The target is the cytochrome c oxidase copper chaperone from Eumetazoa, modelled with this sequence: MDSGTSKEISQAPSTPINSGTATEKPKCKACCACPETKRARDQCIVERGEENCSALIEAHKICMRSAGFNI

The starting design is a minibinder of 89 residues: SEEERKGLRYMRFLMREEGEEEVRRISSRLIRILRAMPPSRAMARELLEIVESPQALIGLLMGLRAIMRRIDPRVARWIAEMLRIIRAQ

Backbone model:
């Protein structure tokens, strides 16, 4: 009954892998993936132009790549 | 004119980043609806269901207004009214 048996509990970091199963294909099309970064990107581009929004454009690309899209 | 410039630039960005065919498909669908019915709050909701982002819809309509001014000035005026309705939301 050693704390070492809690090794199995600690060893169950496979539980974090359950979060990793969220890497399967997105449930919606690319047009609705990452809505928060998309909204911020589009608002910035519409109001200020693409050249003033590179950080927001990159942030959305990073989000989309994390969701499994090739963008 | 400034809105026109911004809208056209936004459309060019989308064509480059999301694909020219996809942007043309969405634009054609929006224009078809705008030709078929007068501007209204109900139409605004329908267009938002198609695009799903108010910011994207506004940007697309700004660019489409510029394009349609030469092709069908009535539709361009209807787009301007639709923009007013959407922004009042």
């Amino acid at each position: 009954m050693d704390s070492g048996t809690s090794k199995e509990i600690s060893q169950a970091p496979s539980t974090p892998i359950n979060s990793g199963t969220a890497t399967e294909k997105p449930k919606c099309k690319a047009c609705c993936a990452c809505p928060e970064t998309k909204r911020a990107r589009d608002q910035c581009i519409v109001e200020r132009g693409e050249e003033n929004c590179s950080a927001l454009i990159e942030a959305h690309k990073i989000c989309m790549r994390s969701a499994g899209f090739n963008i | 004119s400034e809105e026109e410039r911004k809208g056209l630039r936004y459309m060019r960005f989308l064509m480059r980043e999301e694909g020219e065919e996809e942007v043309r498909r969405i634009s054609s669908r929006l224009i078809r609806i705008l030709r078929a019915m007068p501007p209204s709050r109900a139409m605004a909701r329908e267009l938002l269901e198609i695009v799903e982002s108010p910011q994207a819809l506004i940007g697309l309509l700004m660019g489409l207004r510029a394009i349609m001014r030469r092709i069908d000035p009535r539709v361009a005026r209807w787009i301007a009214e639709m923009l007013r309705i959407i922004r009042a939301q």

The site is largely helical, with nonpolar I45, V46 and I57 set among charged side chains. Binder helix 1 lays Y10 and F13 against this patch, and its R9, R16, E17 and E18 form salt bridges with target E51, E50, K61 and R41, respectively. From helix 4, binder Q55 meets target R39 and Q43, and binder M62 rests on target V46. All structures and all gains or losses in binding are computed, and none has been checked by experiment. Each trial edits the best binder so far, called the reference.

Trial 1, E17Q/E46R, is predicted to be deleterious. Glutamine gives up the salt bridge to target K61 and only grazes R41, K61 and I71. Binder position 46, in helix 3, has no lasting contact in either form, so the lost charge pair is the likelier cause.

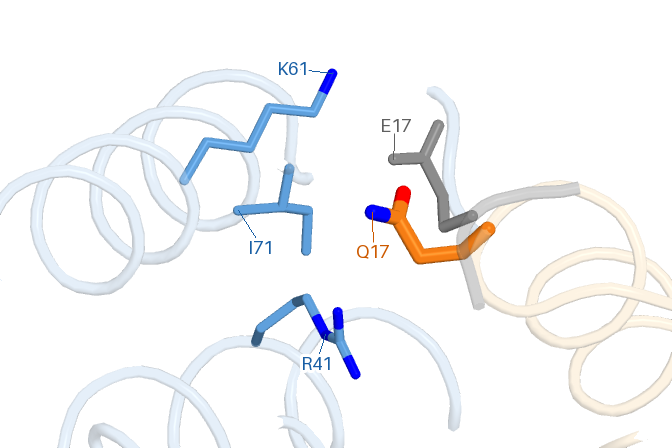
Binder edit E17Q is shown with the old side chain in gray, the new one in orange, and target R41, K61 and I71 in blue. These views use one predicted model apiece and draw its polar contacts as dashes; only those that persist from model to model count as bonds in the text.

In trial 2, K6S/F13Y comes out behind in the prediction. The short serine loses the lysine's hydrogen bond to the backbone of target E47. Tyrosine keeps the phenylalanine's contacts with target R41, I45, E50 and I57, though burying its hydroxyl could carry a separate cost.

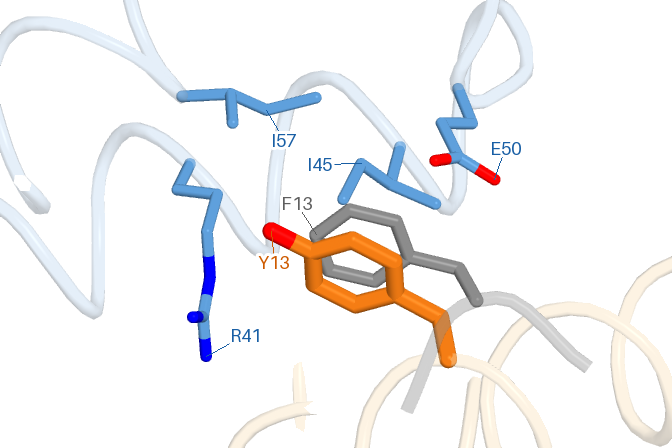
Binder edit F13Y is shown with target R41, I45, E50 and I57.

Trial 3, E18D/S53D, is favored by the calculation. The shorter acid at position 18 still pairs with target R41. Loop position 53, previously unengaged, now lies against target R39 and hydrogen-bonds to Q43, while binder M62 leaves target V46. An acid beside an arginine plausibly helps, but neither edit is tested alone. Both enter the reference.

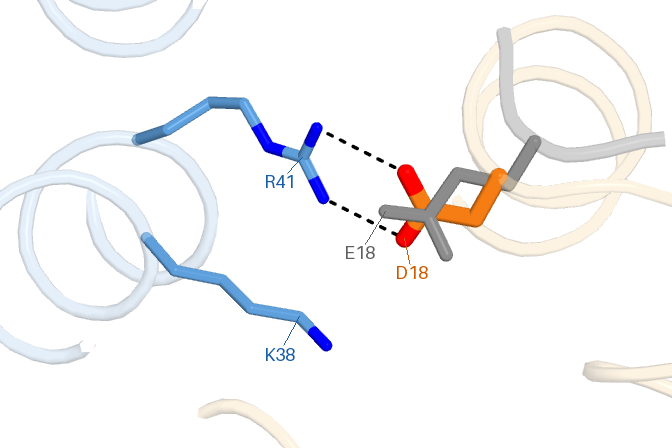
Binder edit E18D appears with target K38 and R41.

Trial 4, E17W/E22I, is predicted to be severely damaging. In the reference, binder E17 pairs with target K61, and E22 of helix 2 touches target C31. The variant cannot be placed reliably, so the cost of exchanging these acids for nonpolar bulk is inferred only from the old contacts.

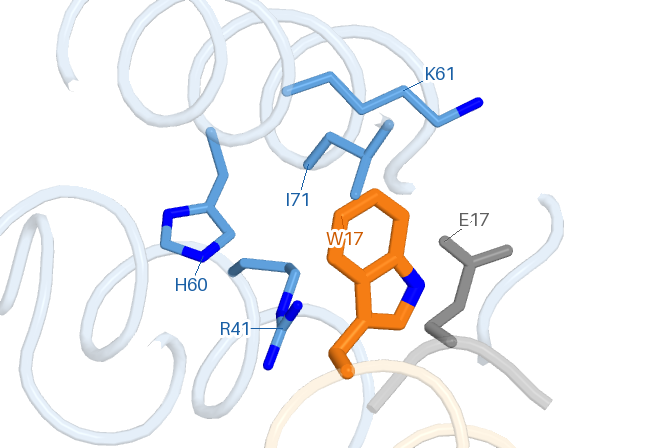
Binder edit E17W is drawn with target R41, H60, K61 and I71.

The calculation strongly disfavors L14P/D18I in trial 5, and no dependable arrangement emerges. Binder L14 only brushes target R41 and D42, but proline may distort helix 1, which carries most of the interface. Isoleucine also cannot reproduce the aspartate's salt bridge to target R41.

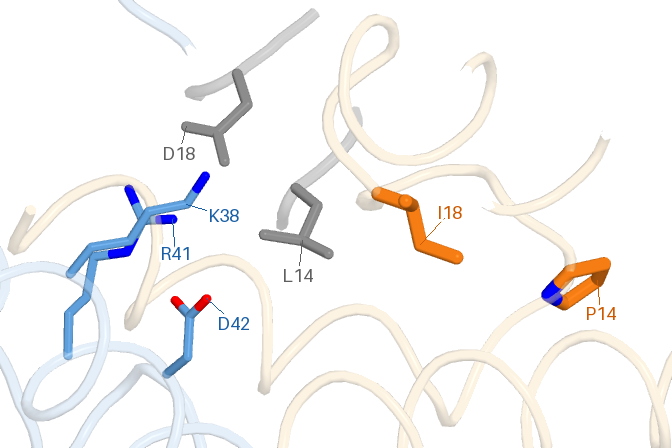
Binder edits L14P/D18I are laid onto the earlier design's pose, with target K38, R41 and D42.

Trial 6, D18Y/Q55Y, is computed to be highly unfavorable. Binder Y18 offers target R41 a hydrogen bond in place of a salt bridge, and position 55 keeps target Q43 but loses V46. Binder D53 also comes close to the like charge of target D42. Any of these changes may contribute.

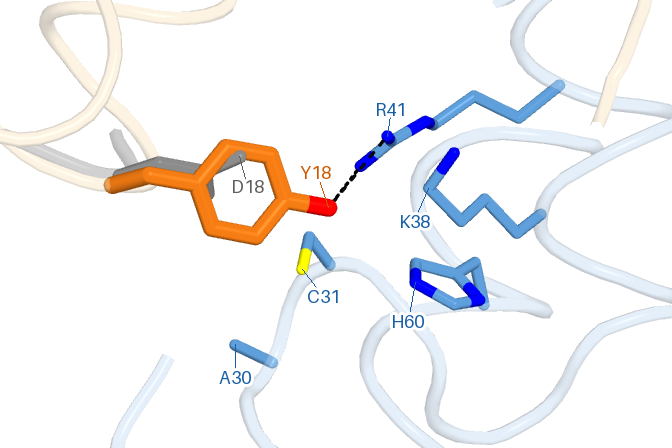
Binder edit D18Y is shown with target A30, C31, K38, R41 and H60, the old binder laid onto the new pose.

In trial 7, S28R/A56D comes out far behind in the prediction, with an uncertain binding geometry. Binder S28, in helix 2, has no stable contact in the reference, whereas A56, in helix 4, sits just within reach of target D42. An aspartate there would plausibly repel that acid.

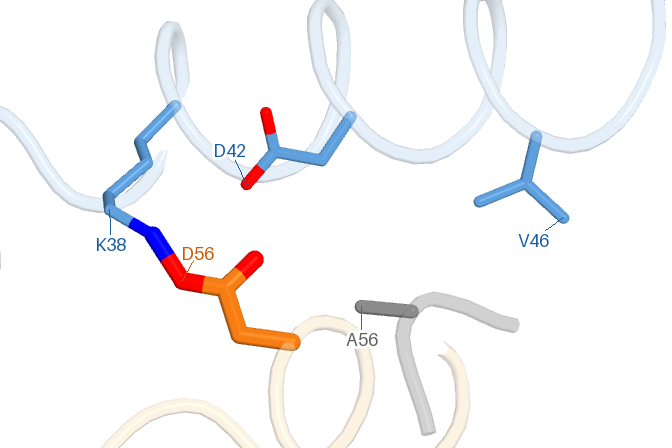
Binder edit A56D appears with target K38, D42 and V46.

Trial 8, K6R/W78R, is predicted to be beneficial. Binder K6 by now only skims target V46 and E47, whereas arginine donates a hydrogen bond to the V46 backbone. Position 78, in helix 5, stays unengaged, which points toward R6 without isolating its effect. Both edits are carried forward.

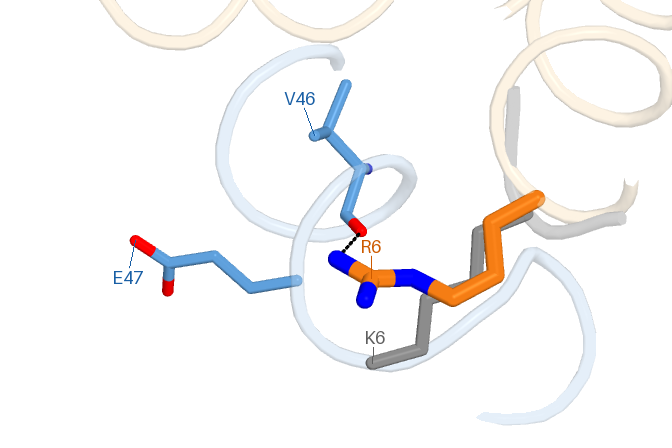
Binder edit K6R is drawn with target V46 and E47.

R16K/D53E, in trial 9, is disfavored by the calculation. Lysine retains the salt bridge to target E50, and glutamate still lies against target R39. Both charges and both contacts survive, so the contacts do not explain the decline.

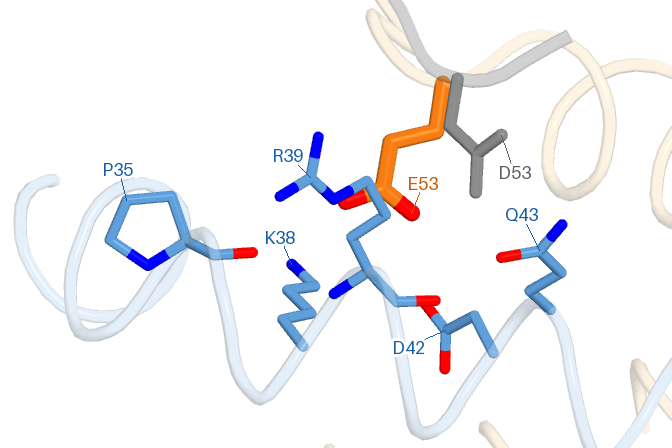
Binder edit D53E is shown with target P35, K38, R39, D42 and Q43.

Trial 10, R9T/D18E, is predicted to be strongly deleterious. Threonine loses the salt bridge to target E51 and scarcely reaches E50, while position 18 disengages from target R41. Because glutamate does pair with R41 in the starting design, its failure here probably depends on the surrounding residues.

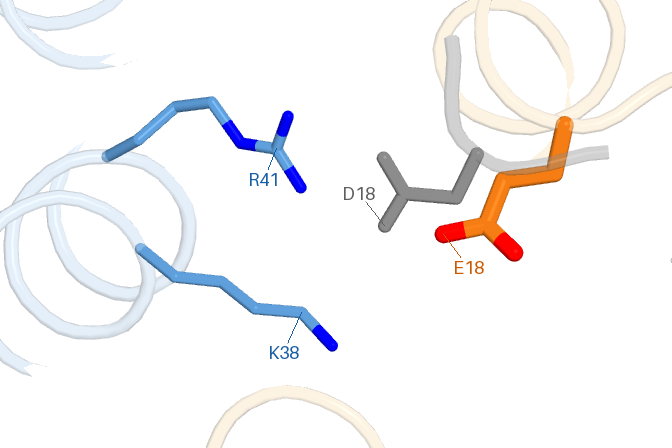
Binder edit D18E appears with target K38 and R41.

In trial 11, Y10W/E17D is computed to be very unfavorable, and the variant has no trustworthy placement. Binder Y10 in the reference hydrogen-bonds to target D42 and covers D42, I45 and V46. The larger indole may not fit there, and the shortened acid at position 17 may fall short of target K61.

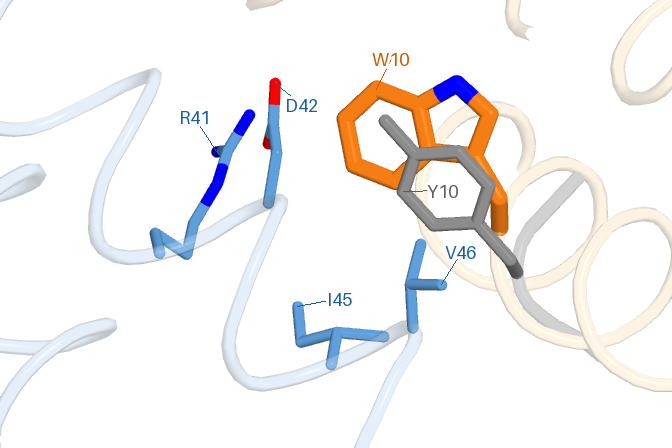
Binder edit Y10W is drawn with target R41, D42, I45 and V46.

Trial 12, Y10F/D53Y, is predicted to be highly damaging. Phenylalanine preserves the ring's packing but lacks the hydroxyl that bonds to target D42. Binder Y53 stays against target R39 and gains a hydrogen bond to the P35 backbone, yet carries no charge. The missing hydroxyl, the missing acid or both could be responsible.

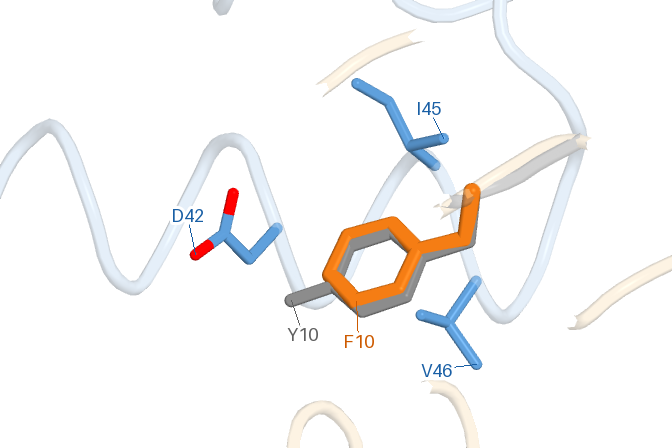
Binder edit Y10F is shown with target D42, I45 and V46, the old binder superimposed on the new pose.

E17Q/D18L, in trial 13, comes out far behind in the prediction. The edits remove the adjacent acids that pair with target K61 and R41. The modelled complex is too uncertain to interpret, but poorer charge matching is a reasonable inference.

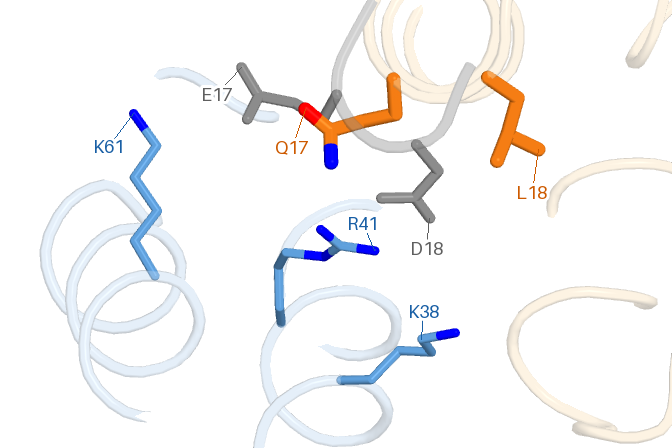
Binder edits E17Q/D18L appear with target K38, R41 and K61.

Trial 14, R6Y/G59F, is predicted to be advantageous. Tyrosine trades the arginine's backbone hydrogen bond for packing against target V46 and E47. In helix 4, where glycine hardly meets target V46, phenylalanine covers both D42 and V46. The binder shifts, and its R9 leaves target E51 to lie on V46 and hydrogen-bond to the backbone of V46 and E47. Binder Y10 loses target I45, and binder D18 loses its salt bridge to target R41. Enclosing V46 with aromatic rings seems to outweigh these losses, although the credit cannot be divided. Both edits join the reference.

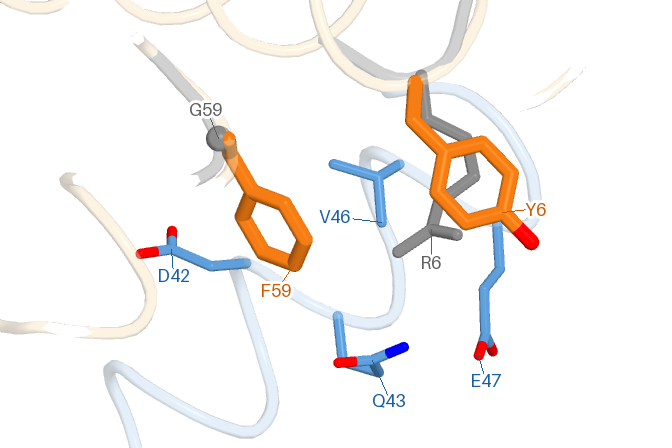
Binder edits R6Y/G59F are shown with target D42, Q43, V46 and E47, the old binder laid onto the new pose.

The calculation heavily disfavors Y10V/E52Q in trial 15 and leaves the binder's position unresolved. Valine can supply neither the tyrosine's hydrogen bond to target D42 nor its broad face against D42 and V46. Binder loop residue E52 touches target C31 in the reference, so its replacement may also matter.

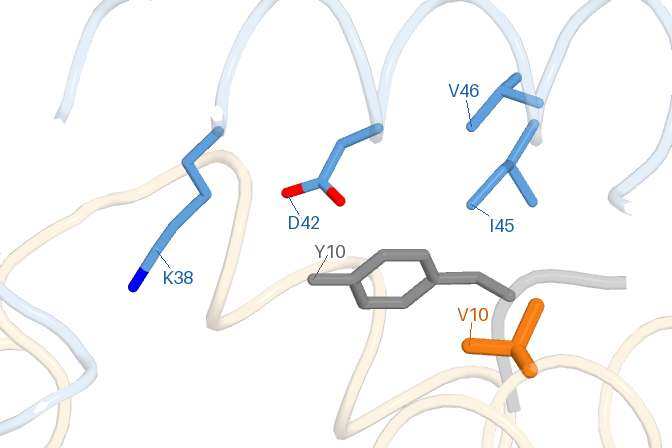
Binder edit Y10V is drawn with target K38, D42, I45 and V46.

Trial 16, R9A/E17A, is predicted to be severely deleterious. Alanine at position 9 forfeits the backbone hydrogen bonds to target V46 and E47, along with packing against V46 and G49. At position 17, a faint touch on target R41 replaces the salt bridge to K61. The binder settles differently, probably because helix 1 loses both anchors.

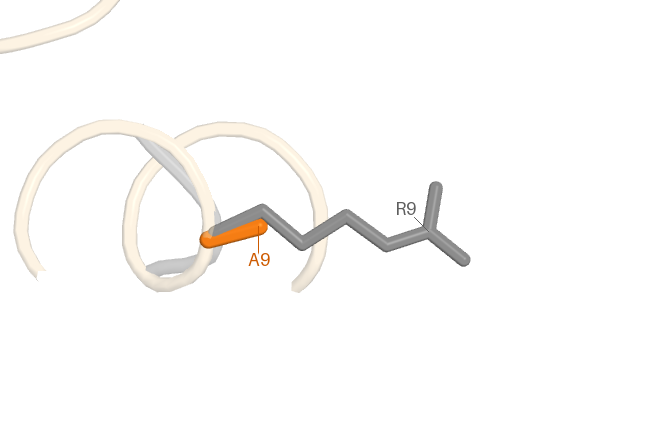
Binder edit R9A is shown with the old binder laid onto the new pose and no target residue near enough to draw.

In trial 17, R16K/F59W is computed to be strongly unfavorable. Lysine maintains the contacts with target E50, and tryptophan adds target Q43 to D42 and V46. Elsewhere, binder R9 gains target I45 but loses its bond to the E47 backbone, and binder D53 loses both a salt bridge to target K38 and its proximity to D42. The larger ring may displace neighboring contacts, though R16K, also present in trial 9, may share the cost.

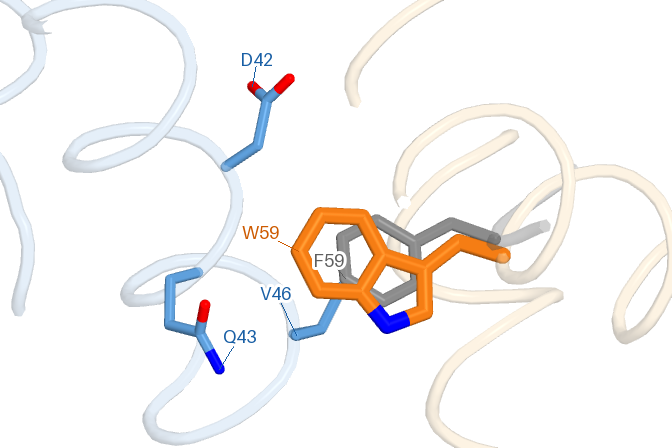
Binder edit F59W appears with target D42, Q43 and V46.

The best design is that of trial 14, which carries K6Y/E18D/S53D/G59F/W78R relative to the start and comes out far ahead of it in the prediction, with a confidently modelled interface: SEEERYGLRYMRFLMREDGEEEVRRISSRLIRILRAMPPSRAMARELLEIVEDPQALIFLLMGLRAIMRRIDPRVARRIAEMLRIIRAQ

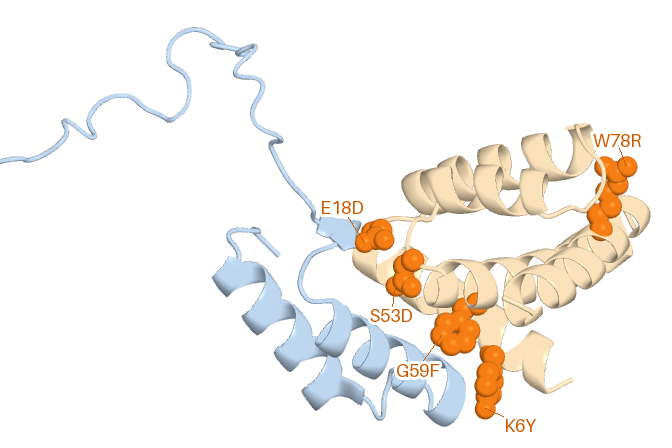
The whole final complex is shown with the target in pale blue, the binder in pale orange, and side chains that differ from the start as orange spheres.

The predictions favor a binder that surrounds target V46 with aromatic side chains, here Y6, Y10 and F59, and sets F13 against target I45 and I57. Polar contacts frame this core: the hydroxyl of binder Y10 bonds to target D42, and binder R9 to the backbone of target V46 and E47. At the rim, the calculation prefers complementary charges, with binder R16 facing target E50, E17 facing K61 and D53 facing K38. Aspartate is also retained at binder position 18, although its salt bridge is absent from the final model.

The disfavored designs replace binder E17 or Y10, shorten R9, substitute lysine for R16, or introduce proline at position 14, an acid at 56 or tryptophan at 59. Because every edit is made alongside another, these cautions are inferences, best supported at positions 10 and 17, where several different replacements all accompany weaker predicted binding.